# Shaping a nanobody against phosphopantetheine adenylyltransferase

The target is phosphopantetheine adenylyltransferase, an enzyme of coenzyme A biosynthesis.

Target sequence: MKTVITYGTFDMFHIGHLKLLERAKELGDRLIVAVSSDELNKVKGKKVIIPYDQRAKIVESIKFVDMVIPEDNWEQKIKDVKDNNVDIFVMGDDWEGKFDFLKEHCEVVYLSRTKNVSTTQFKNSAESIIKLLEQMVKELE

Starting nanobody: QVQLQESGGGLVQAGGSLRLSCAASGNIIKDYSSGWYRQAPGKEREFVAAIKTNGKTFYADSVKGRFTISRDNAKNTVYLQMNSLKPEDTAVYYCASGVFRYWGQGTQVTVSS

Co-folded model of the target and the binder:
Amino acid sequence: MKTVITYGTFDMFHIGHLKLLERAKELGDRLIVAVSSDELNKVKGKKVIIPYDQRAKIVESIKFVDMVIPEDNWEQKIKDVKDNNVDIFVMGDDWEGKFDFLKEHCEVVYLSRTKNVSTTQFKNSAESIIKLLEQMVKELE
Amino acid sequence: QVQLQESGGGLVQAGGSLRLSCAASGNIIKDYSSGWYRQAPGKEREFVAAIKTNGKTFYADSVKGRFTISRDNAKNTVYLQMNSLKPEDTAVYYCASGVFRYWGQGTQVTVSS
């Protein structure tokens, strides 16, 4: 059995997330996805719209995702790889090189991401609109 | 808060069998993947078996063909049938579920030669 693991927040799940997970699954027989907990995202200063339980349930429901585990801290990657007998660690290529320390334990692969789709872009656009609306309300007072 | 409680561990002779049970206090076994891990003294915790919500199962190579994971959704319980036990199967066995957020306290399995 060849086990693949990947990590992500998967907030506001979209086709870019789905394509990355599908390509990760194609590298092996079992895909484990570690989903960032709400607590970890607070520590990272990352704004997350959808709570962990819902994000994890959505990811677990995808037919080529075989297991979901929580990501609670930054240091757990070596432990997860060992605990789950992981053969391949996969991330998007915007992380190129950042996880090469794992090469001592498993194969490390970086995959290109789907262009023009990101949760960050949607959240930034929404924040801009919210700020504009807040300013307009303030001017009406 | 969901709690998981393992039972069925104990001392068994090599070649023997045990059945572990993991009862969940919440209704999660139907809706989430569940699994078993084990940890021997002085060793890293290791994956043993998992069962997906659609019934698909996965096993570590070291236990494949000897162990069977199953579940009973009505009883909200996950099982691990362990056959042809070997001394190297001696460990504390933990169950996990609820997107592996919830873990039991573990049950000791000791296999004597």
């Amino acid at each position: 059995m060849k086990t693949v693991i990947t990590y992500g927040t998967f907030d506001m799940f979209h086709i870019g997330h789905l394509k990355l997970l599908e390509r990760a699954k194609e590298l092996g027989d079992r895909l484990i996805v570690a989903v960032s907990s709400d607590e970890l995202n607070k520590v990272k200063g990352k704004k997350v719209i959808i709570p962990y339980d819902q994000r994890a349930k959505i990811v677990e429901s995808i037919k080529f995702v075989d297991m979901v585990i929580p990501e609670d801290n930054w240091e757990q990657k070596i432990k997860d790889v060992k605990d789950n007998n992981v053969d391949i660690f996969v991330m998007g290529d915007d992380w190129e090189g950042k996880f090469d320390f794992l090469k001592e334990h498993c194969e490390v692969v970086y995959l290109s991401r789907t262009k023009n789709v990101s949760t960050t872009q949607f959240k930034n656009s929404a924040e801009s609109i919210i700020k504009l609306l807040e300013q307009m309300v303030k001017e009406l007072e | 808060q969901v709690q998981l409680q393992e039972s069925g561990g104990g001392l068994v002779q090599a070649g023997g069998s045990l059945r572990l049970s993991c009862a969940a206090s919440g209704n999660i076994i139907k809706d989430y993947s569940s699994g078993w891990y084990r940890q021997a003294p002085g060793k890293e915790r290791e994956f043993v078996a998992a069962i997906k919500t659609n019934g698909k199962t996965f096993y570590a190579d070291s236990v494949k063909g000897r162990f069977t994971i199953s579940r009973d959704n009505a009883k909200n319980t996950v099982y691990l049938q362990m056959n042809s036990l070997k001394p190297e199967d001696t460990a504390v066995y933990y169950c996990a579920s609820g997107v592996f957020r919830y873990w039991g306290q573990g049950t000791q399995v000791t296999v004597s030669s």

The target's site combines a helix bearing Tyr52, Asp53, Ala56, Lys57 and Glu60, a loop ending at Asp66, and a hydrophobic strand from Met67 to Pro70, flanked by Arg30, Asp83 and Asn84. Numbering is sequential along each chain, not by antibody convention.

Every structure and outcome here is computed rather than measured. Each variant carries substitutions in the nanobody and is compared with its parent, the best design so far.

## 1. Thr53Ser

Does Thr53Ser give the target a stronger partner? No, a roughly equivalent one is predicted, and the parent stays. In CDR2, threonine has no consistent contact, whereas serine hydrogen-bonds to target Lys57. Neighbouring contacts also shift, perhaps offsetting the new bond.

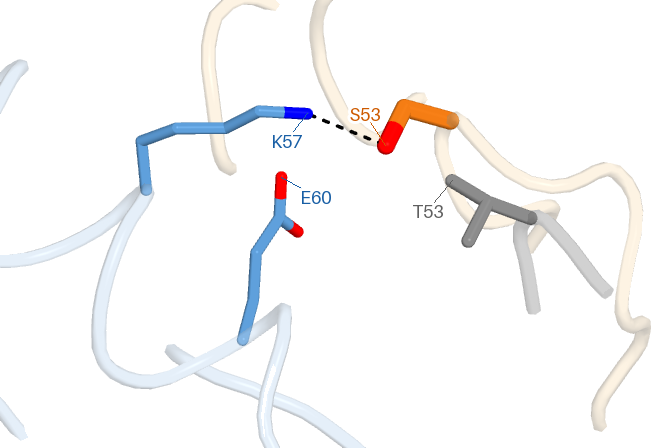
Thr53Ser beside target Lys57 and Glu60, with the old side chain gray, the new one orange and target residues blue. Each close-up shows one of several predicted models, with close polar atoms joined by dashes; the text goes by what most predictions agree on, which may be fewer bonds.

## 2. Phe58Tyr/Phe100Ile

Does Phe58Tyr/Phe100Ile gain or lose affinity? It loses predicted affinity and is dropped. In the parent, CDR2's Phe58 rests against target Met1, Arg30 and Asp66, while CDR3's Phe100 covers target Met67 and Ile69. The variant cannot be placed reliably on the target, and either substitution could be responsible.

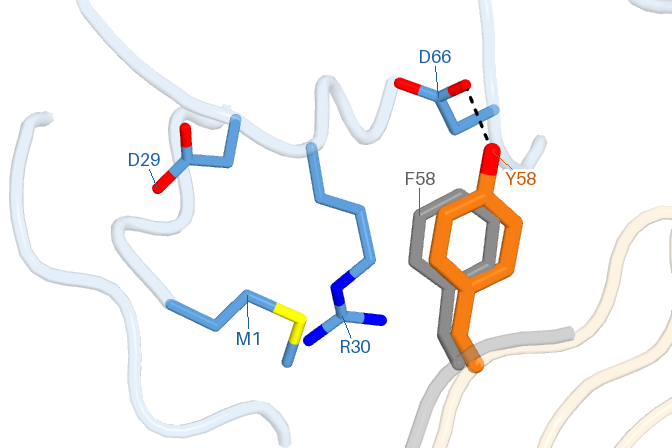
Phe58Tyr with target Met1, Arg30 and Asp66.

## 3. Arg101Leu

Is Arg101Leu an upgrade? No, it is a large predicted downgrade, with no dependable binding geometry. CDR3's Arg101 lies against target Tyr52 and Pro70 and forms a salt bridge with target Asp72. Leucine is shorter and uncharged, so reach, charge or both probably matter.

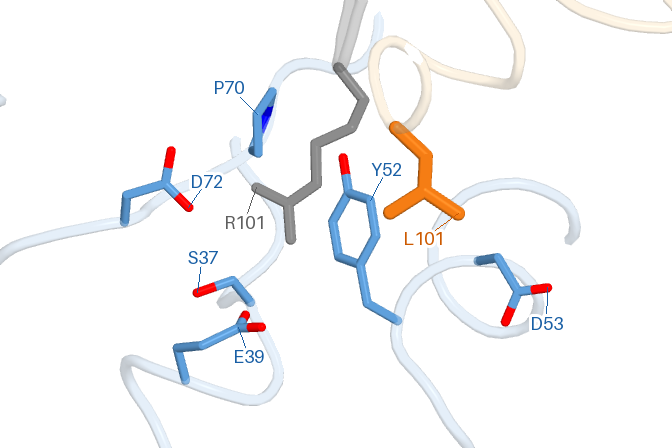
Arg101Leu with target Tyr52, Asp53, Pro70 and Asp72.

## 4. Asp31Tyr

Is Asp31Tyr a gain-of-affinity substitution? No, computed affinity is essentially unchanged, and the parent stays. Both residues at this CDR1 position hydrogen-bond to target Lys57 through the backbone, which may explain why the side chain matters little.

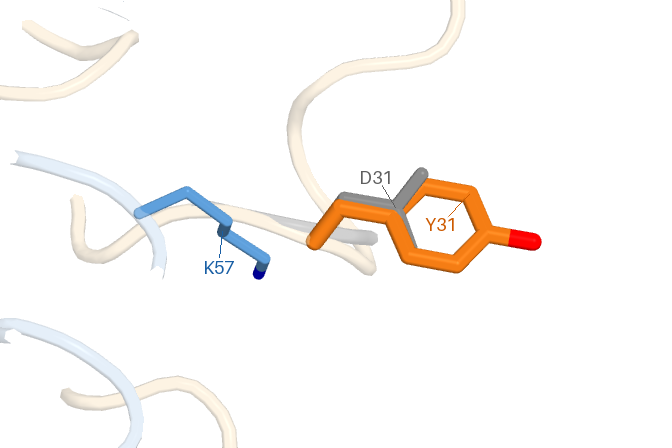
Asp31Tyr beside target Lys57.

## 5. Ser33Leu

Would Ser33Leu make a stronger partner? No, a far weaker one is predicted. CDR1's Ser33 hydrogen-bonds to target Glu60 through both side chain and backbone. The variant yields no trustworthy complex, but a bulky leucine plausibly crowds this spot.

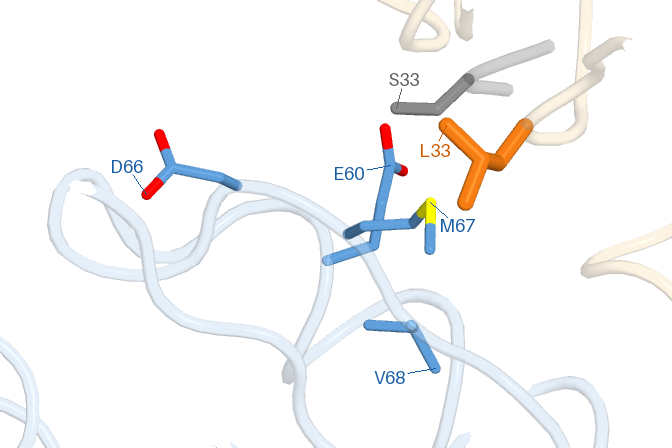
Ser33Leu with target Glu60, Met67 and Val68.

## 6. Lys52Phe/Phe100Val

Which way does affinity move with Lys52Phe/Phe100Val? It falls steeply in the prediction, leaving the binding arrangement uncertain. CDR2's Lys52 donates a hydrogen bond to the backbone of target Val65 and leans on target Asp66. A phenylalanine side chain cannot make that bond, and valine at 100 offers target Met67 and Ile69 less surface. The two effects cannot be separated.

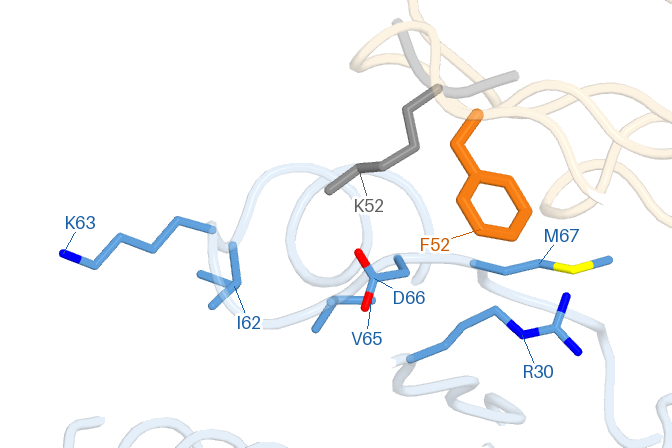
Lys52Phe with target Ile62, Val65 and Asp66.

## 7. Val99His

Is Val99His an upgrade? Yes, a predicted upgrade, and it becomes the parent. In CDR3, valine touches target Tyr52, Ala56 and Val68. Histidine keeps the first two and adds a backbone hydrogen bond to that tyrosine.

Other contacts rearrange. Binder Tyr32 engages target Asp53 and binder Tyr37 meets target Met67, while binder Asp31 and Ser33 lose their hydrogen bonds. A polar residue may suit this charged helix better, though the gain could lie in the wider shift.

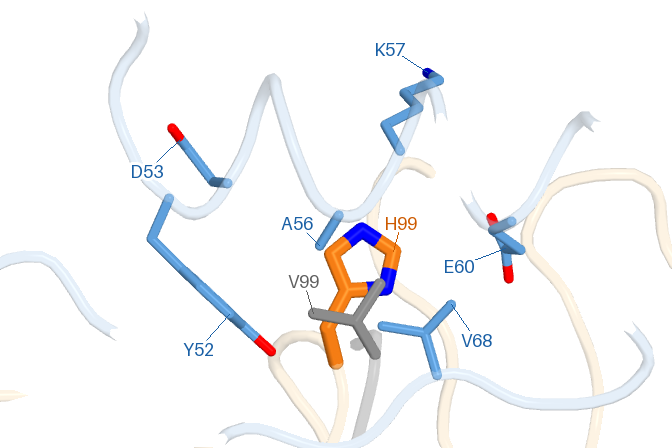
Val99His with target Tyr52, Ala56, Glu60 and Val68.

## 8. Tyr32Leu/Ser33Phe

Does Tyr32Leu/Ser33Phe improve affinity? No, it greatly reduces modelled affinity. Binder Leu32 gives up tyrosine's hydrogen bond and packing with target Asp53. Binder Phe33 presses against target Glu60 and Met67, where serine made only glancing contact with the target. The missing tyrosine, crowding at 33, or both may outweigh the new packing.

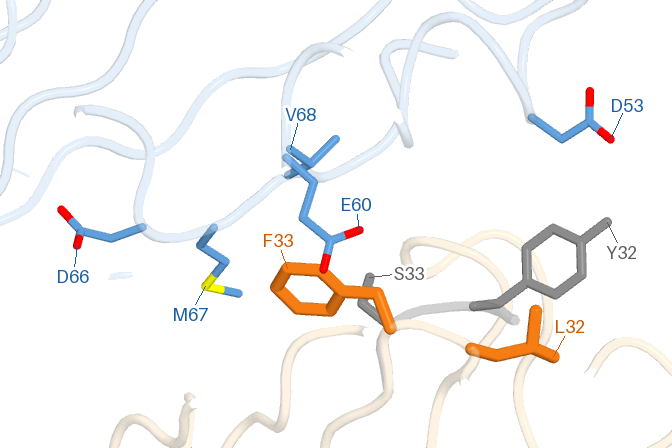
Tyr32Leu/Ser33Phe with target Asp53, Glu60 and Met67.

## 9. Thr53Ser/Phe58Asn

Does the target find a stronger partner in Thr53Ser/Phe58Asn? Yes, a far stronger one by prediction, and both substitutions are carried forward. The parent's Phe58 only grazes target Arg30. Asparagine packs against that arginine and hydrogen-bonds both to it and to the backbone of target Asp66.

Binder Thr53 by now hydrogen-bonds to target Glu60; serine keeps those bonds and adds one to target Lys57. Thr53Ser alone was neutral, which hints at a role for binder Asn58, but that was in another parent, so the credit stays with the pair.

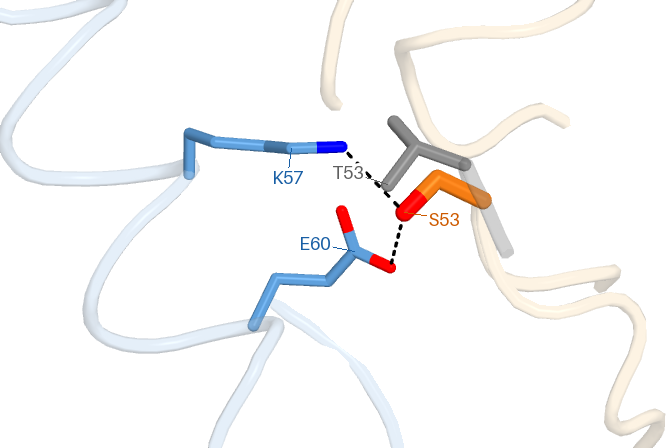
Thr53Ser with target Lys57 and Glu60.

## 10. Asp31Tyr

Does Asp31Tyr gain or lose affinity in this new parent? Neither; predicted affinity is about the same, and aspartate stays. The backbone hydrogen bond to target Lys57 again survives the exchange.

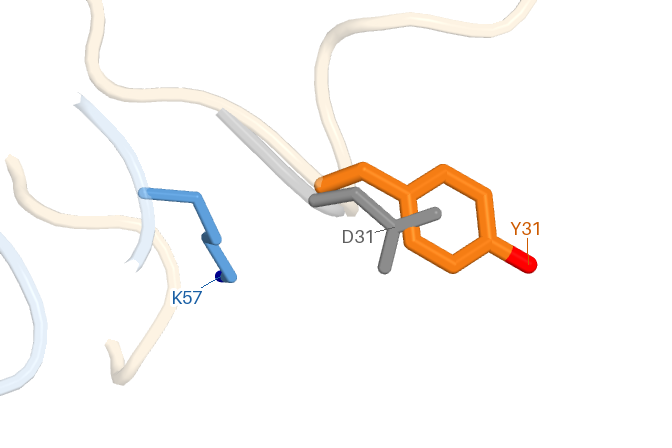
Asp31Tyr next to target Lys57.

## 11. His99Asn

Is His99Asn an upgrade? Yes, a computed upgrade, and it becomes the parent. Histidine contacts target Tyr52, Ala56, Lys57 and Glu60, while asparagine keeps only the last. Binder Ser33 regains a hydrogen bond to target Glu60, but binder Arg101 loses contact with target Glu39 and Pro70. A smaller polar residue may let CDR1 settle, although the contacts do not clearly explain the gain.

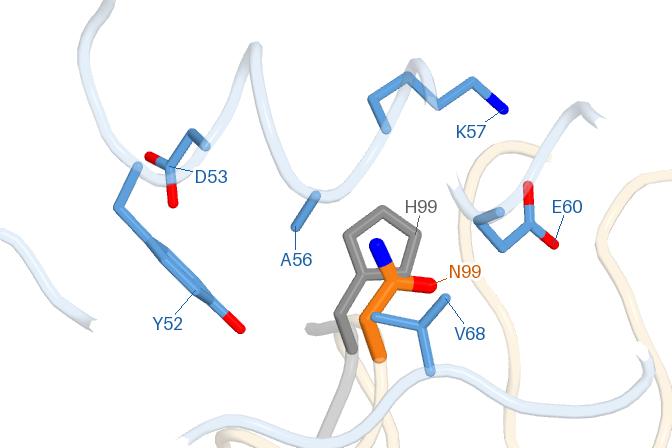
His99Asn with target Tyr52, Ala56, Lys57 and Glu60.

## 12. Phe100Ala

Is Phe100Ala a gain-of-affinity substitution? No, it reduces predicted affinity. Alanine still touches target Ile69 but loses target Met67, as does binder Tyr37. This lone substitution suggests that the aromatic ring spans the hydrophobic strand and supports the packing beside it.

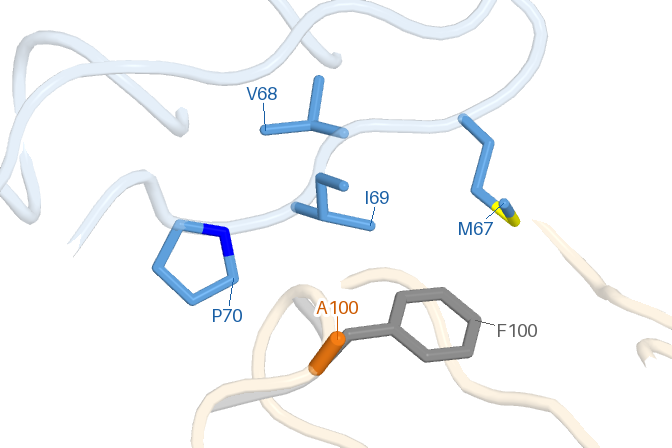
Phe100Ala with target Met67 and Ile69.

## 13. Lys52Leu/Asn58Trp

Would Lys52Leu/Asn58Trp give the target a stronger partner? No, a much weaker one is expected. The parent's Lys52 hydrogen-bonds to the backbone of target Glu60, Ile62 and Val65, whereas leucine merely rests against the glutamate. Binder Trp58 keeps the backbone bond to target Asp66 and the packing against target Arg30, but loses the hydrogen bond to that arginine. Hydrophobic contact seems a poor replacement for this polar network, though neither substitution is tested alone.

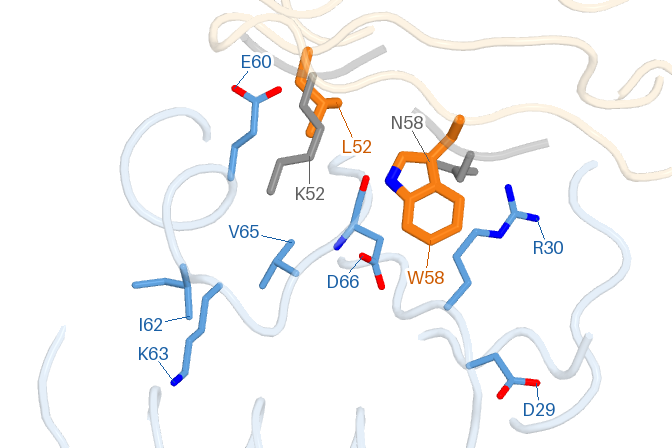
Lys52Leu/Asn58Trp with target Arg30, Glu60, Ile62, Val65 and Asp66.

## 14. Tyr59Leu/Phe100Val

Does Tyr59Leu/Phe100Val gain or lose affinity? It loses heavily in the prediction. CDR2 position 59 hardly reaches the target with either residue. Binder Val100, like alanine, keeps target Ile69 but loses target Met67, and binder Asn58 loses its hydrogen bond to target Arg30. Thinner packing and a disturbed CDR2 may both contribute.

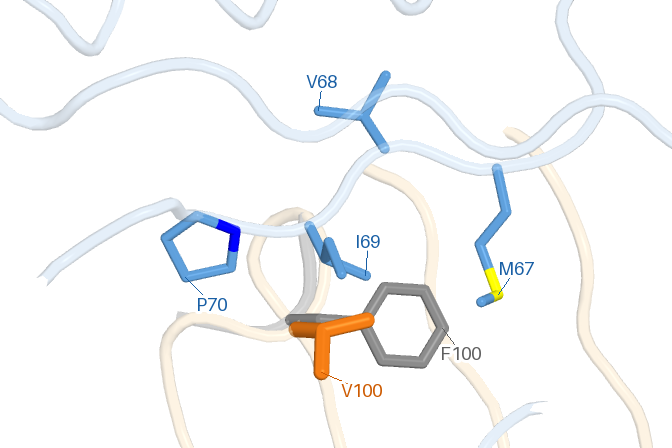
Phe100Val with target Met67 and Ile69.

## 15. Asp31Tyr/Ser33Gly

Is Asp31Tyr/Ser33Gly an upgrade? No, it is modelled as more of a sidegrade, and the parent stays. Binder Tyr31 retains the backbone bond to target Lys57, while Gly33 gives up serine's bond to target Glu60. Small size may therefore matter more than the hydroxyl at 33, though new packing by binder Tyr32 and Asn99 could be compensating.

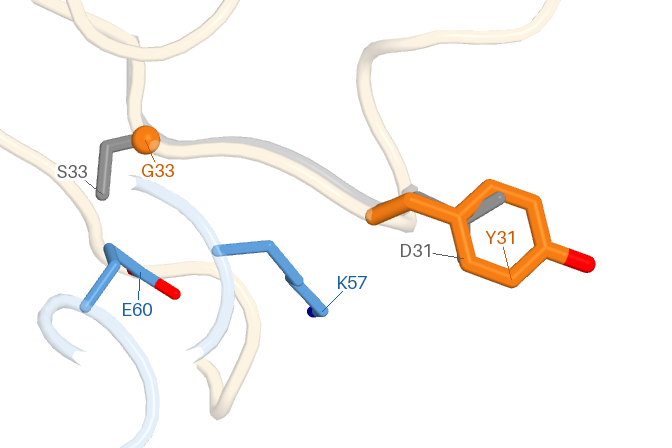
Asp31Tyr/Ser33Gly with target Lys57 and Glu60.

## 16. Ser33Lys/Phe100Lys

Does Ser33Lys/Phe100Lys improve affinity? No, predicted affinity drops sharply, and no convincing complex emerges. Lysine at binder position 33 might seem a match for target Glu60, but it may be too large. At 100, it replaces the ring covering target Met67 and Ile69 with a charged chain. Either could account for the loss.

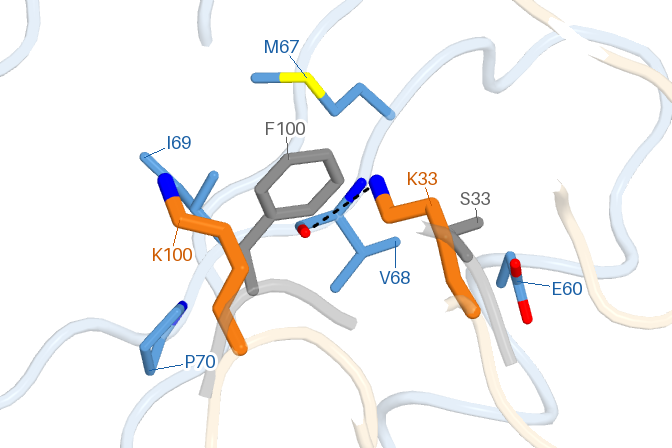
Ser33Lys/Phe100Lys with target Glu60, Met67 and Ile69.

## What the target asks of a binder

The best design is Thr53Ser/Phe58Asn/Val99Asn, which has a confidently modelled interface and is predicted to bind far better than the starting nanobody.

Final sequence: QVQLQESGGGLVQAGGSLRLSCAASGNIIKDYSSGWYRQAPGKEREFVAAIKSNGKTNYADSVKGRFTISRDNAKNTVYLQMNSLKPEDTAVYYCASGNFRYWGQGTQVTVSS

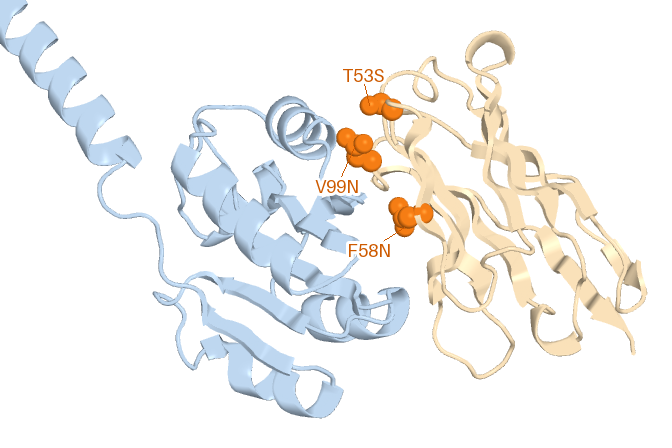
The final complex, with the target pale blue, the binder pale orange and the side chains changed from the start as orange spheres.

The predictions favor a polar CDR2: Lys52 to bond with the target's backbone, Ser53 to bridge target Lys57 and Glu60, and Asn58 to link target Arg30 and Asp66. In CDR3 they favor a compact polar Asn99, an aromatic Phe100 over target Met67 and Ile69, and a long, positive Arg101, which ends up against target Tyr52 and Asp53. Framework residues Tyr37, Arg45 and Phe47, never varied, add contacts around target Met67, Asp83 and Asn84.

On the binder, position 31 accepts aspartate or tyrosine, while 33 appears to need a small residue. The predictions argue against bulk at 33, removing the ring at 100, trading Arg101 for leucine and, from paired substitutions only, putting hydrophobic residues at 52 and 58.